# Editing a minibinder against a GYD domain protein

The target, a GYD domain-containing protein: MGTYILISKLTPDGRKTIKERPGRIKEVDMELEKMGVKVLEQYATLGPYDFVNIVEAPDNETIGKVSVDLCSRGTVEIMTLAAISVDRFISALKSGKKSKPMSKPKKAKAAKPKSKRKR

The starting minibinder, 63 residues long: GIVNFAIAIVPKDKKKKEAEVFVGEFSKKEFEKYIKSKKFLKYLEELEKRAKKNGYRVILAFS

This is the structural model for those sequences.
């Protein structure tokens, strides 16, 4: 069992579908649950992405298959990220000052994390 | 390589529906330096403290 964040951008066709049938959003949630992916949180967002979903899935293979299935419909593009709570991440950084780091995270575009979207 | 990175600040109470998500990209080398930096650790500690106080939880996610 793992937690993932799905960051989604609607295609033009996806925006038309949601505008005409906003209930489609919940229908997709139910389809995900049938595929083994439980939607824990769902937010519509402003800026370059349209939805953020926090989900639970049994493994990377399951979430990968779901992402391909959703994207293949031509309504959405999805970025799938493996999630960890910040308190666990901080603990790992503090205890791993020698040799056992989480080793994966980084930031490329800004000198510090963006705390808001204003563009 | 590029690492995609997100910080999600989400309410613990499901009746509150407002969340904030920040997304960024790093080169792998820049990311490893940044996450080990004292500035980033201090930023996360302050963020977690404020979030906890206000009924939020903070989640990091990586590609």

The target site combines strand residues such as Ile5, Tyr43 and Ile54, a loop from Ala83 to Ser85, and a helical stretch from Val86 to Lys94. All structures and outcomes here are model predictions, not measurements. Each mutant is built on and compared with the best design so far, the reference. At first that is the starting binder, which the model cannot place confidently.

## F22M

Could F22M boost binding? No, predicted binding stays level. A flexible methionine replaces an aromatic ring in the binder's second strand, and the placement remains uncertain.

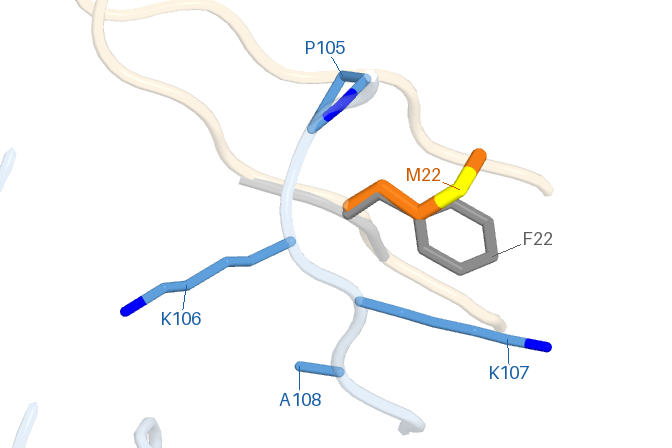
F22M near target Pro105 to Ala108, with the old binder overlaid on the new pose (old side chain gray, new orange, target blue). Each close-up shows one of several predicted models, with close polar atoms joined by dashes; a bond that most other predictions lack is treated as absent in the text.

## F22R + Y34F

Keep or cut F22R + Y34F? It's a toss-up, with predicted binding flat. Neither the binder's new strand arginine nor its first-helix phenylalanine finds a lasting partner, so the reference stands.

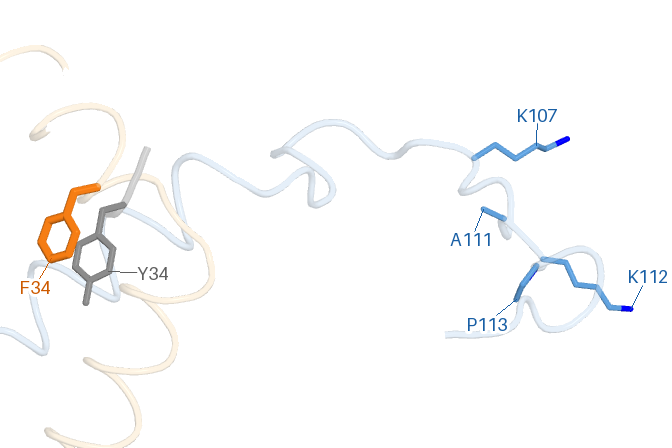
Y34F with target Lys107 and Ala111 to Pro113.

## F22Y + L41E

Does F22Y + L41E make the binder stick better? No, the prediction hardly moves. The pair adds a hydroxyl to the binder's second strand and a charge to its second helix, without settling the pose.

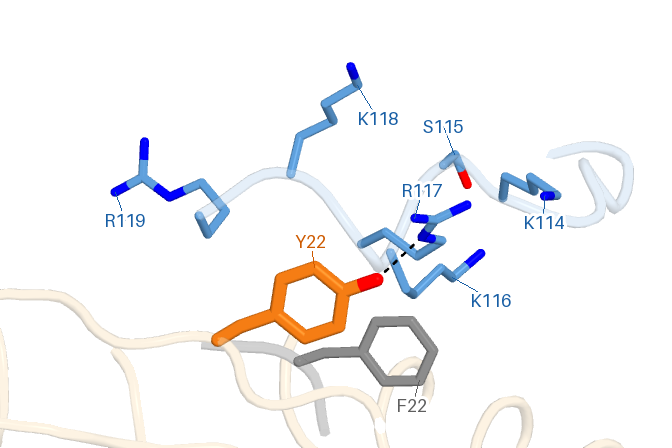
F22Y with target Lys114 to Arg119.

## I7V + A19Q

Say we build in I7V + A19Q: gain, loss or no change? A predicted loss. The binder's first strand loses a methyl group and a loop gains a polar side chain, but no reliable pose exists to explain the drop.

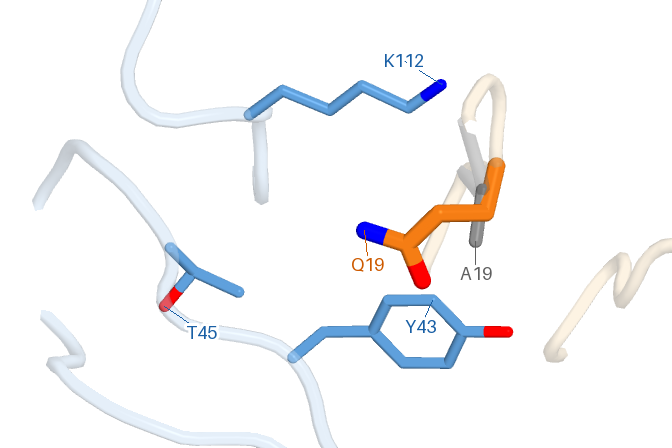
A19Q near target Tyr43, Thr45 and Lys112, with the old binder overlaid on the new pose.

## F22K

Should F22K keep, gain or lose binding? It is expected to keep about the same level. Like arginine before it, lysine at binder position 22 makes no consistent contact.

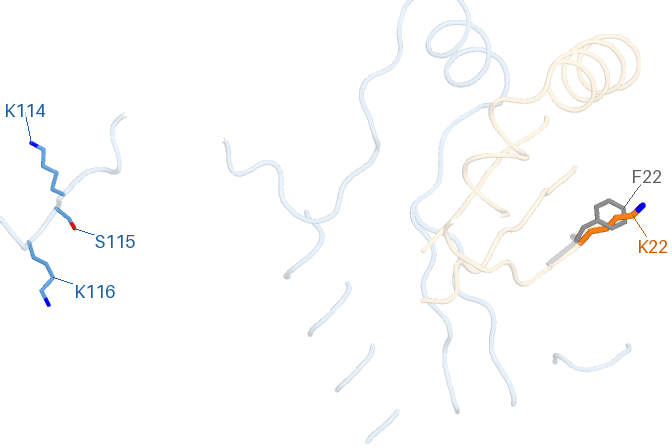
F22K with target Lys114, Ser115 and Lys116.

## Y34H

Might Y34H strengthen binding? No, it likely stays level. The smaller, polar ring in the binder's first helix has no stable hold on the target.

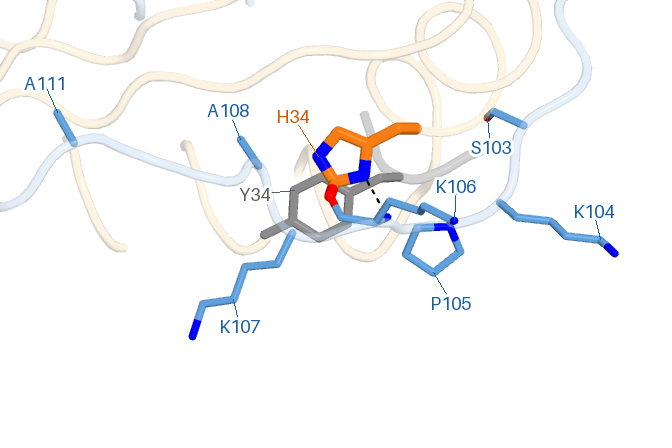
Y34H with target Ser103 to Ala108 and Ala111.

## L60M + S63Y

What's the call on L60M + S63Y? Cut, as predicted binding worsens. The edits fall in the binder's third strand and at its tip. With the pose uncertain before and after, contacts offer no explanation.

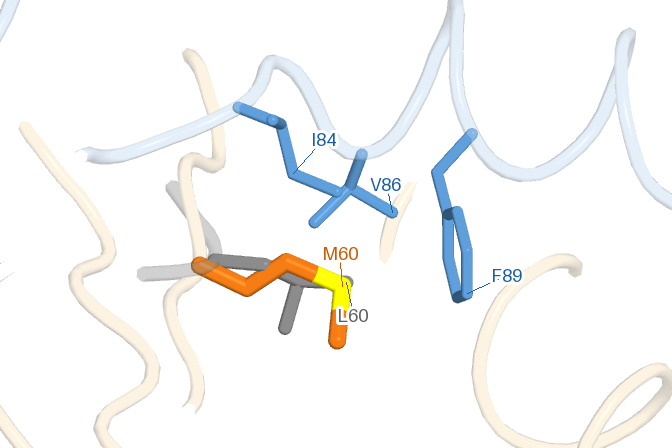
L60M with target Ile84, Val86 and Phe89.

## I59L

Does I59L improve the grip? No, modelled binding stays roughly where it was. Moving a branch point in the binder's third strand leaves the placement unresolved, and the starting design remains the reference.

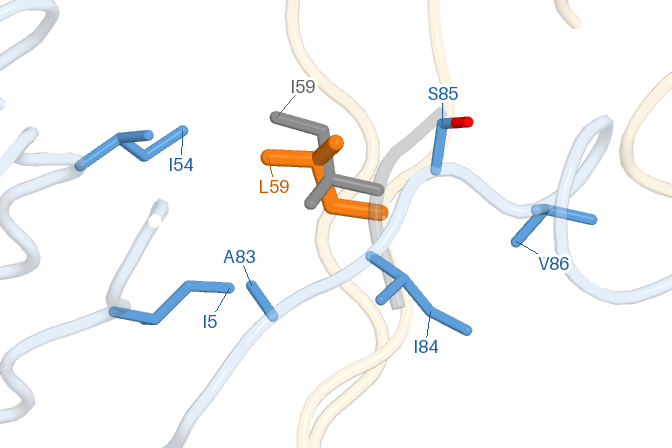
I59L with target Ile5, Ile54 and Ala83 to Val86.

## L60V

Suppose we make L60V: gain, loss or neither? A predicted gain, and a new reference. A defined pose appears, in which binder Val60 forms a backbone-to-backbone hydrogen bond with target Ile84 and rests against target Ile84, Val86 and Phe89. Valine branches close to the backbone and favors extended strands, which may help align this edge while fitting its hydrophobic neighbors.

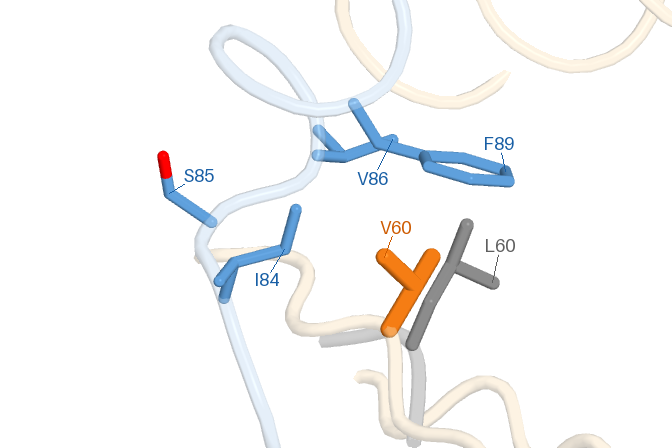
L60V with target Ile84, Ser85, Val86 and Phe89.

## A19G

Is A19G expected to keep, gain or lose binding? To gain, so it joins the reference. In a binder loop, Ala19 leaned on target Tyr43, which glycine only grazes.

The pose shifts: binder Val21 now meets Tyr43, and binder Ile59 trades target Ile54 for Ile5 and Ile84. Binder Val10 and Arg57 lose their packing and salt bridge, respectively, with target Glu41. A smaller, more flexible loop residue plausibly lets the strands settle better.

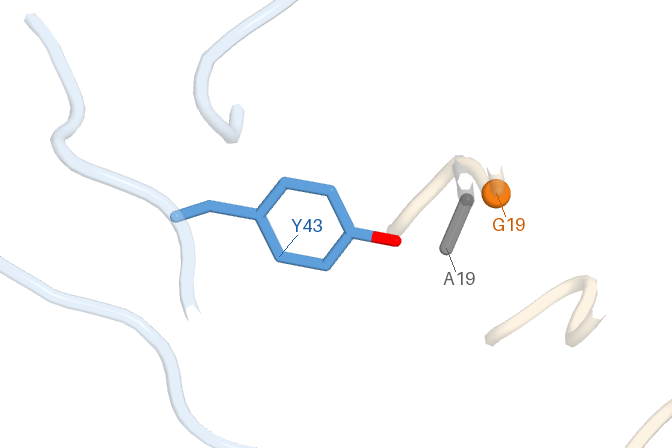
A19G near target Tyr43, with the old binder overlaid on the new pose.

## K14R + F26W

Could K14R + F26W tighten binding? No, it likely weakens it. Binder Arg14 keeps the lysine's contact with target Leu40 and adds hydrogen bonding to the backbone of target Val39 and Leu40. Binder position 26 stays unengaged, and the pose moves. These contacts don't explain the loss, but they caution against judging a design by added hydrogen bonds.

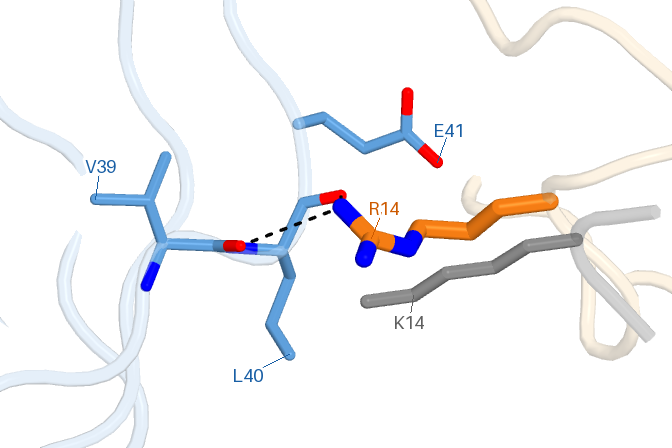
K14R with target Val39, Leu40 and Glu41.

## F22R + G24K

Is F22R + G24K one to keep or cut? Either way, predicted binding is flat, so the reference stays. The pose shifts, but neither position in the binder's second strand holds the target before or after.

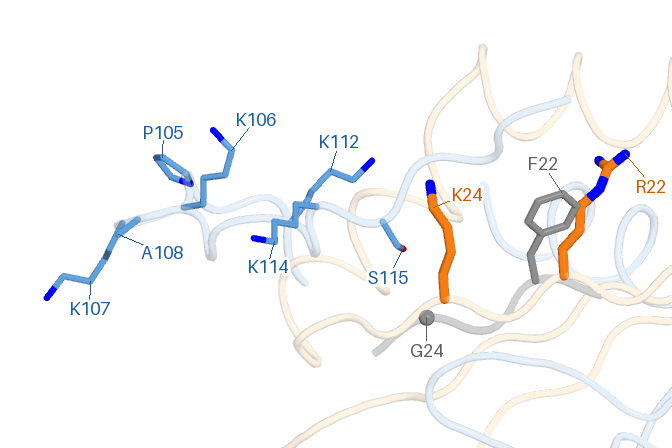
F22R + G24K with target Pro105 to Ala108, Lys112, Lys114 and Ser115.

## E45W

Does E45W help the binder hold on? No, predicted binding gets far worse. Glu45, in the binder's second helix, lay against target Ile90 and formed a salt bridge with target Lys94. Tryptophan cannot make that bridge and only brushes Ile90. The pose shifts, and binder Leu41 loses Lys94 too, suggesting that the charge pair helps anchor the helix.

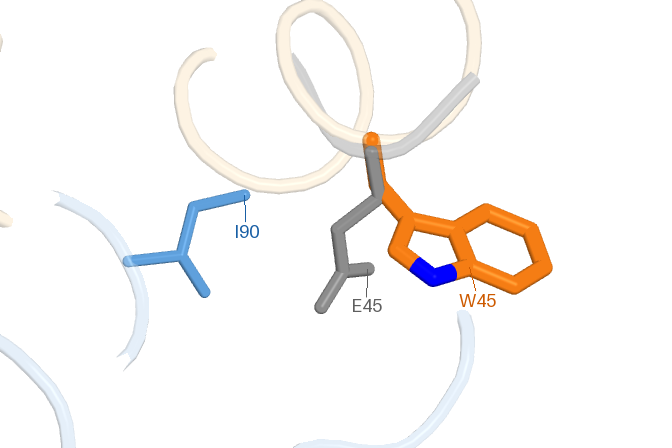
E45W near target Ile90, with the old binder overlaid on the new pose.

## A8F

Say we introduce A8F: gain, loss or no change? A large predicted loss. Ala8, in the binder's first strand, lightly touched target Ile5 and Ile54. With phenylalanine the model can no longer place the binder confidently, probably because the ring is too big for this spot.

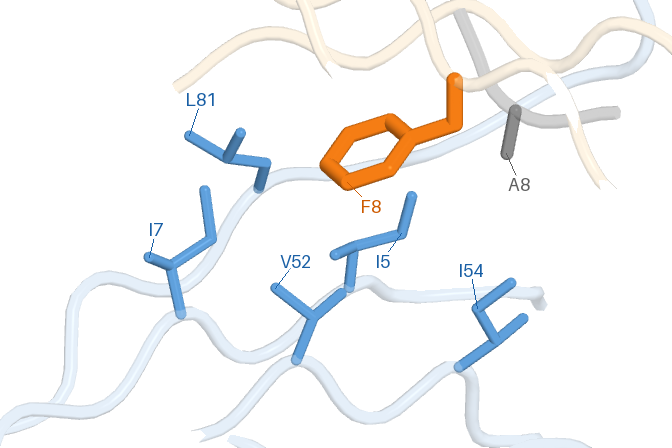
A8F with target Ile5, Ile7, Val52, Ile54 and Leu81.

## E48D + I59L

Will E48D + I59L keep, gain or lose binding? It is likely to gain, and both edits enter the reference. Binder Asp48, like the glutamate, sits against target Val86 and near the like-charged Asp87. Binder position 59 swaps firm packing on target Ile5, Ala83 and Ile84 for light touches on Thr3, Ile54 and Ala83 to Val86. As the pose shifts, binder Val60 stops packing against Ile84.

The contacts give no clear reason for the gain. I59L alone was neutral, but in a different background, so neither edit can claim the credit.

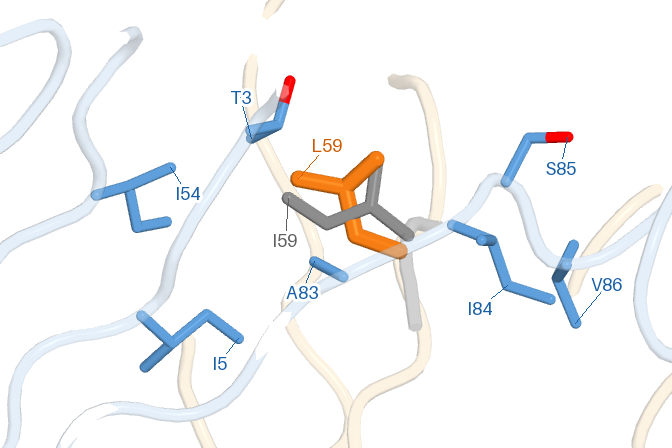
I59L with target Thr3, Ile5, Ile54 and Ala83 to Val86.

## E45K + V60L

Might E45K + V60L boost binding? No, predicted binding falls sharply. Binder Lys45 still touches target Ile90, but a positive charge replaces the partner of target Lys94. Binder Leu60 retains the backbone bond to target Ile84 and contact with Phe89, but loses Val86.

In the shifted pose, binder Phe5, Ile35 and Leu41 let go of target Phe89, Leu93 and Lys94, respectively. Earlier mutants suggest that either edit could contribute.

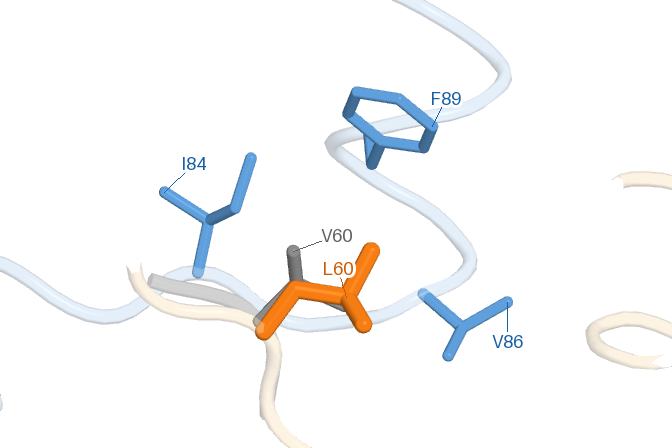
V60L with target Ile84, Val86 and Phe89.

## N4L + V10F

Keep or cut N4L + V10F? Keep, as predicted binding improves. In the binder's first strand, Leu4 offers target Met79 a nonpolar partner in place of asparagine, while Phe10 keeps the valine's contact with target Ile54 and also reaches Glu41. Binder Pro11 leaves Glu41, and binder Leu41 trades target Ile90 for Leu93. Fuller hydrophobic coverage may explain the gain, though the two edits cannot be separated.

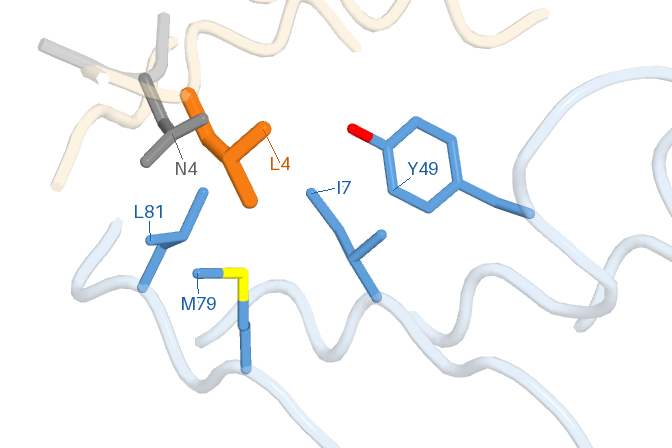
N4L with target Ile7, Tyr49, Met79 and Leu81.

## What this target wants

The best design carries N4L + V10F + A19G + E48D + I59L + V60L's reverse, L60V. It has a confidently modelled interface and is predicted to bind far better than the start.

Its sequence: GIVLFAIAIFPKDKKKKEGEVFVGEFSKKEFEKYIKSKKFLKYLEELDKRAKKNGYRVLVAFS

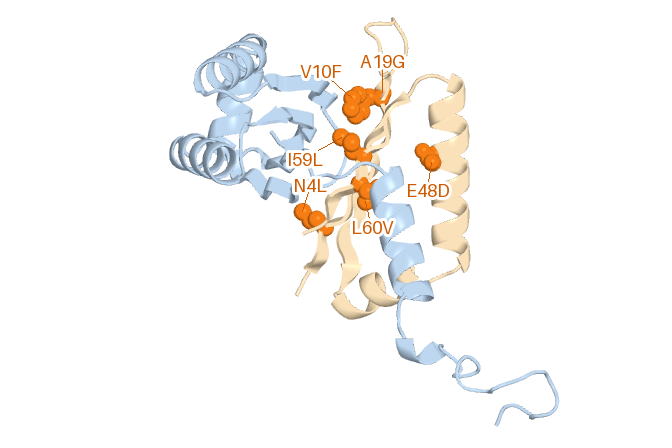
The final complex, with the target pale blue, the binder pale orange and side chains that differ from the start as orange spheres.

The predictions favor a binder strand paired along the target's edge, with binder Val58 and Val60 making backbone hydrogen bonds to target Val86 and Ile84. At position 60, valine fares better than leucine.

Around that pairing they favor hydrophobic side chains. Binder Phe5, Phe40, Leu41, Leu44 and Phe62 cover the target helix at Val86, Phe89, Ile90 and Leu93. Binder Leu4, Ala8, Phe10, Val21, Val23 and Ala61 cover the target's strands. Small residues suit binder positions 8 and 19, with alanine at the first and glycine at the second.

At the rim, the model favors an acid at binder position 45 to meet target Lys94. Binder Lys52 also pairs with target Asp87, and binder Glu25 hydrogen-bonds to target Tyr49, though neither was varied.

The predictions argue against a bulky ring at binder position 8 and against giving up the acid at 45. The edits tried at binder positions 22, 24 and 34 bring little predicted change.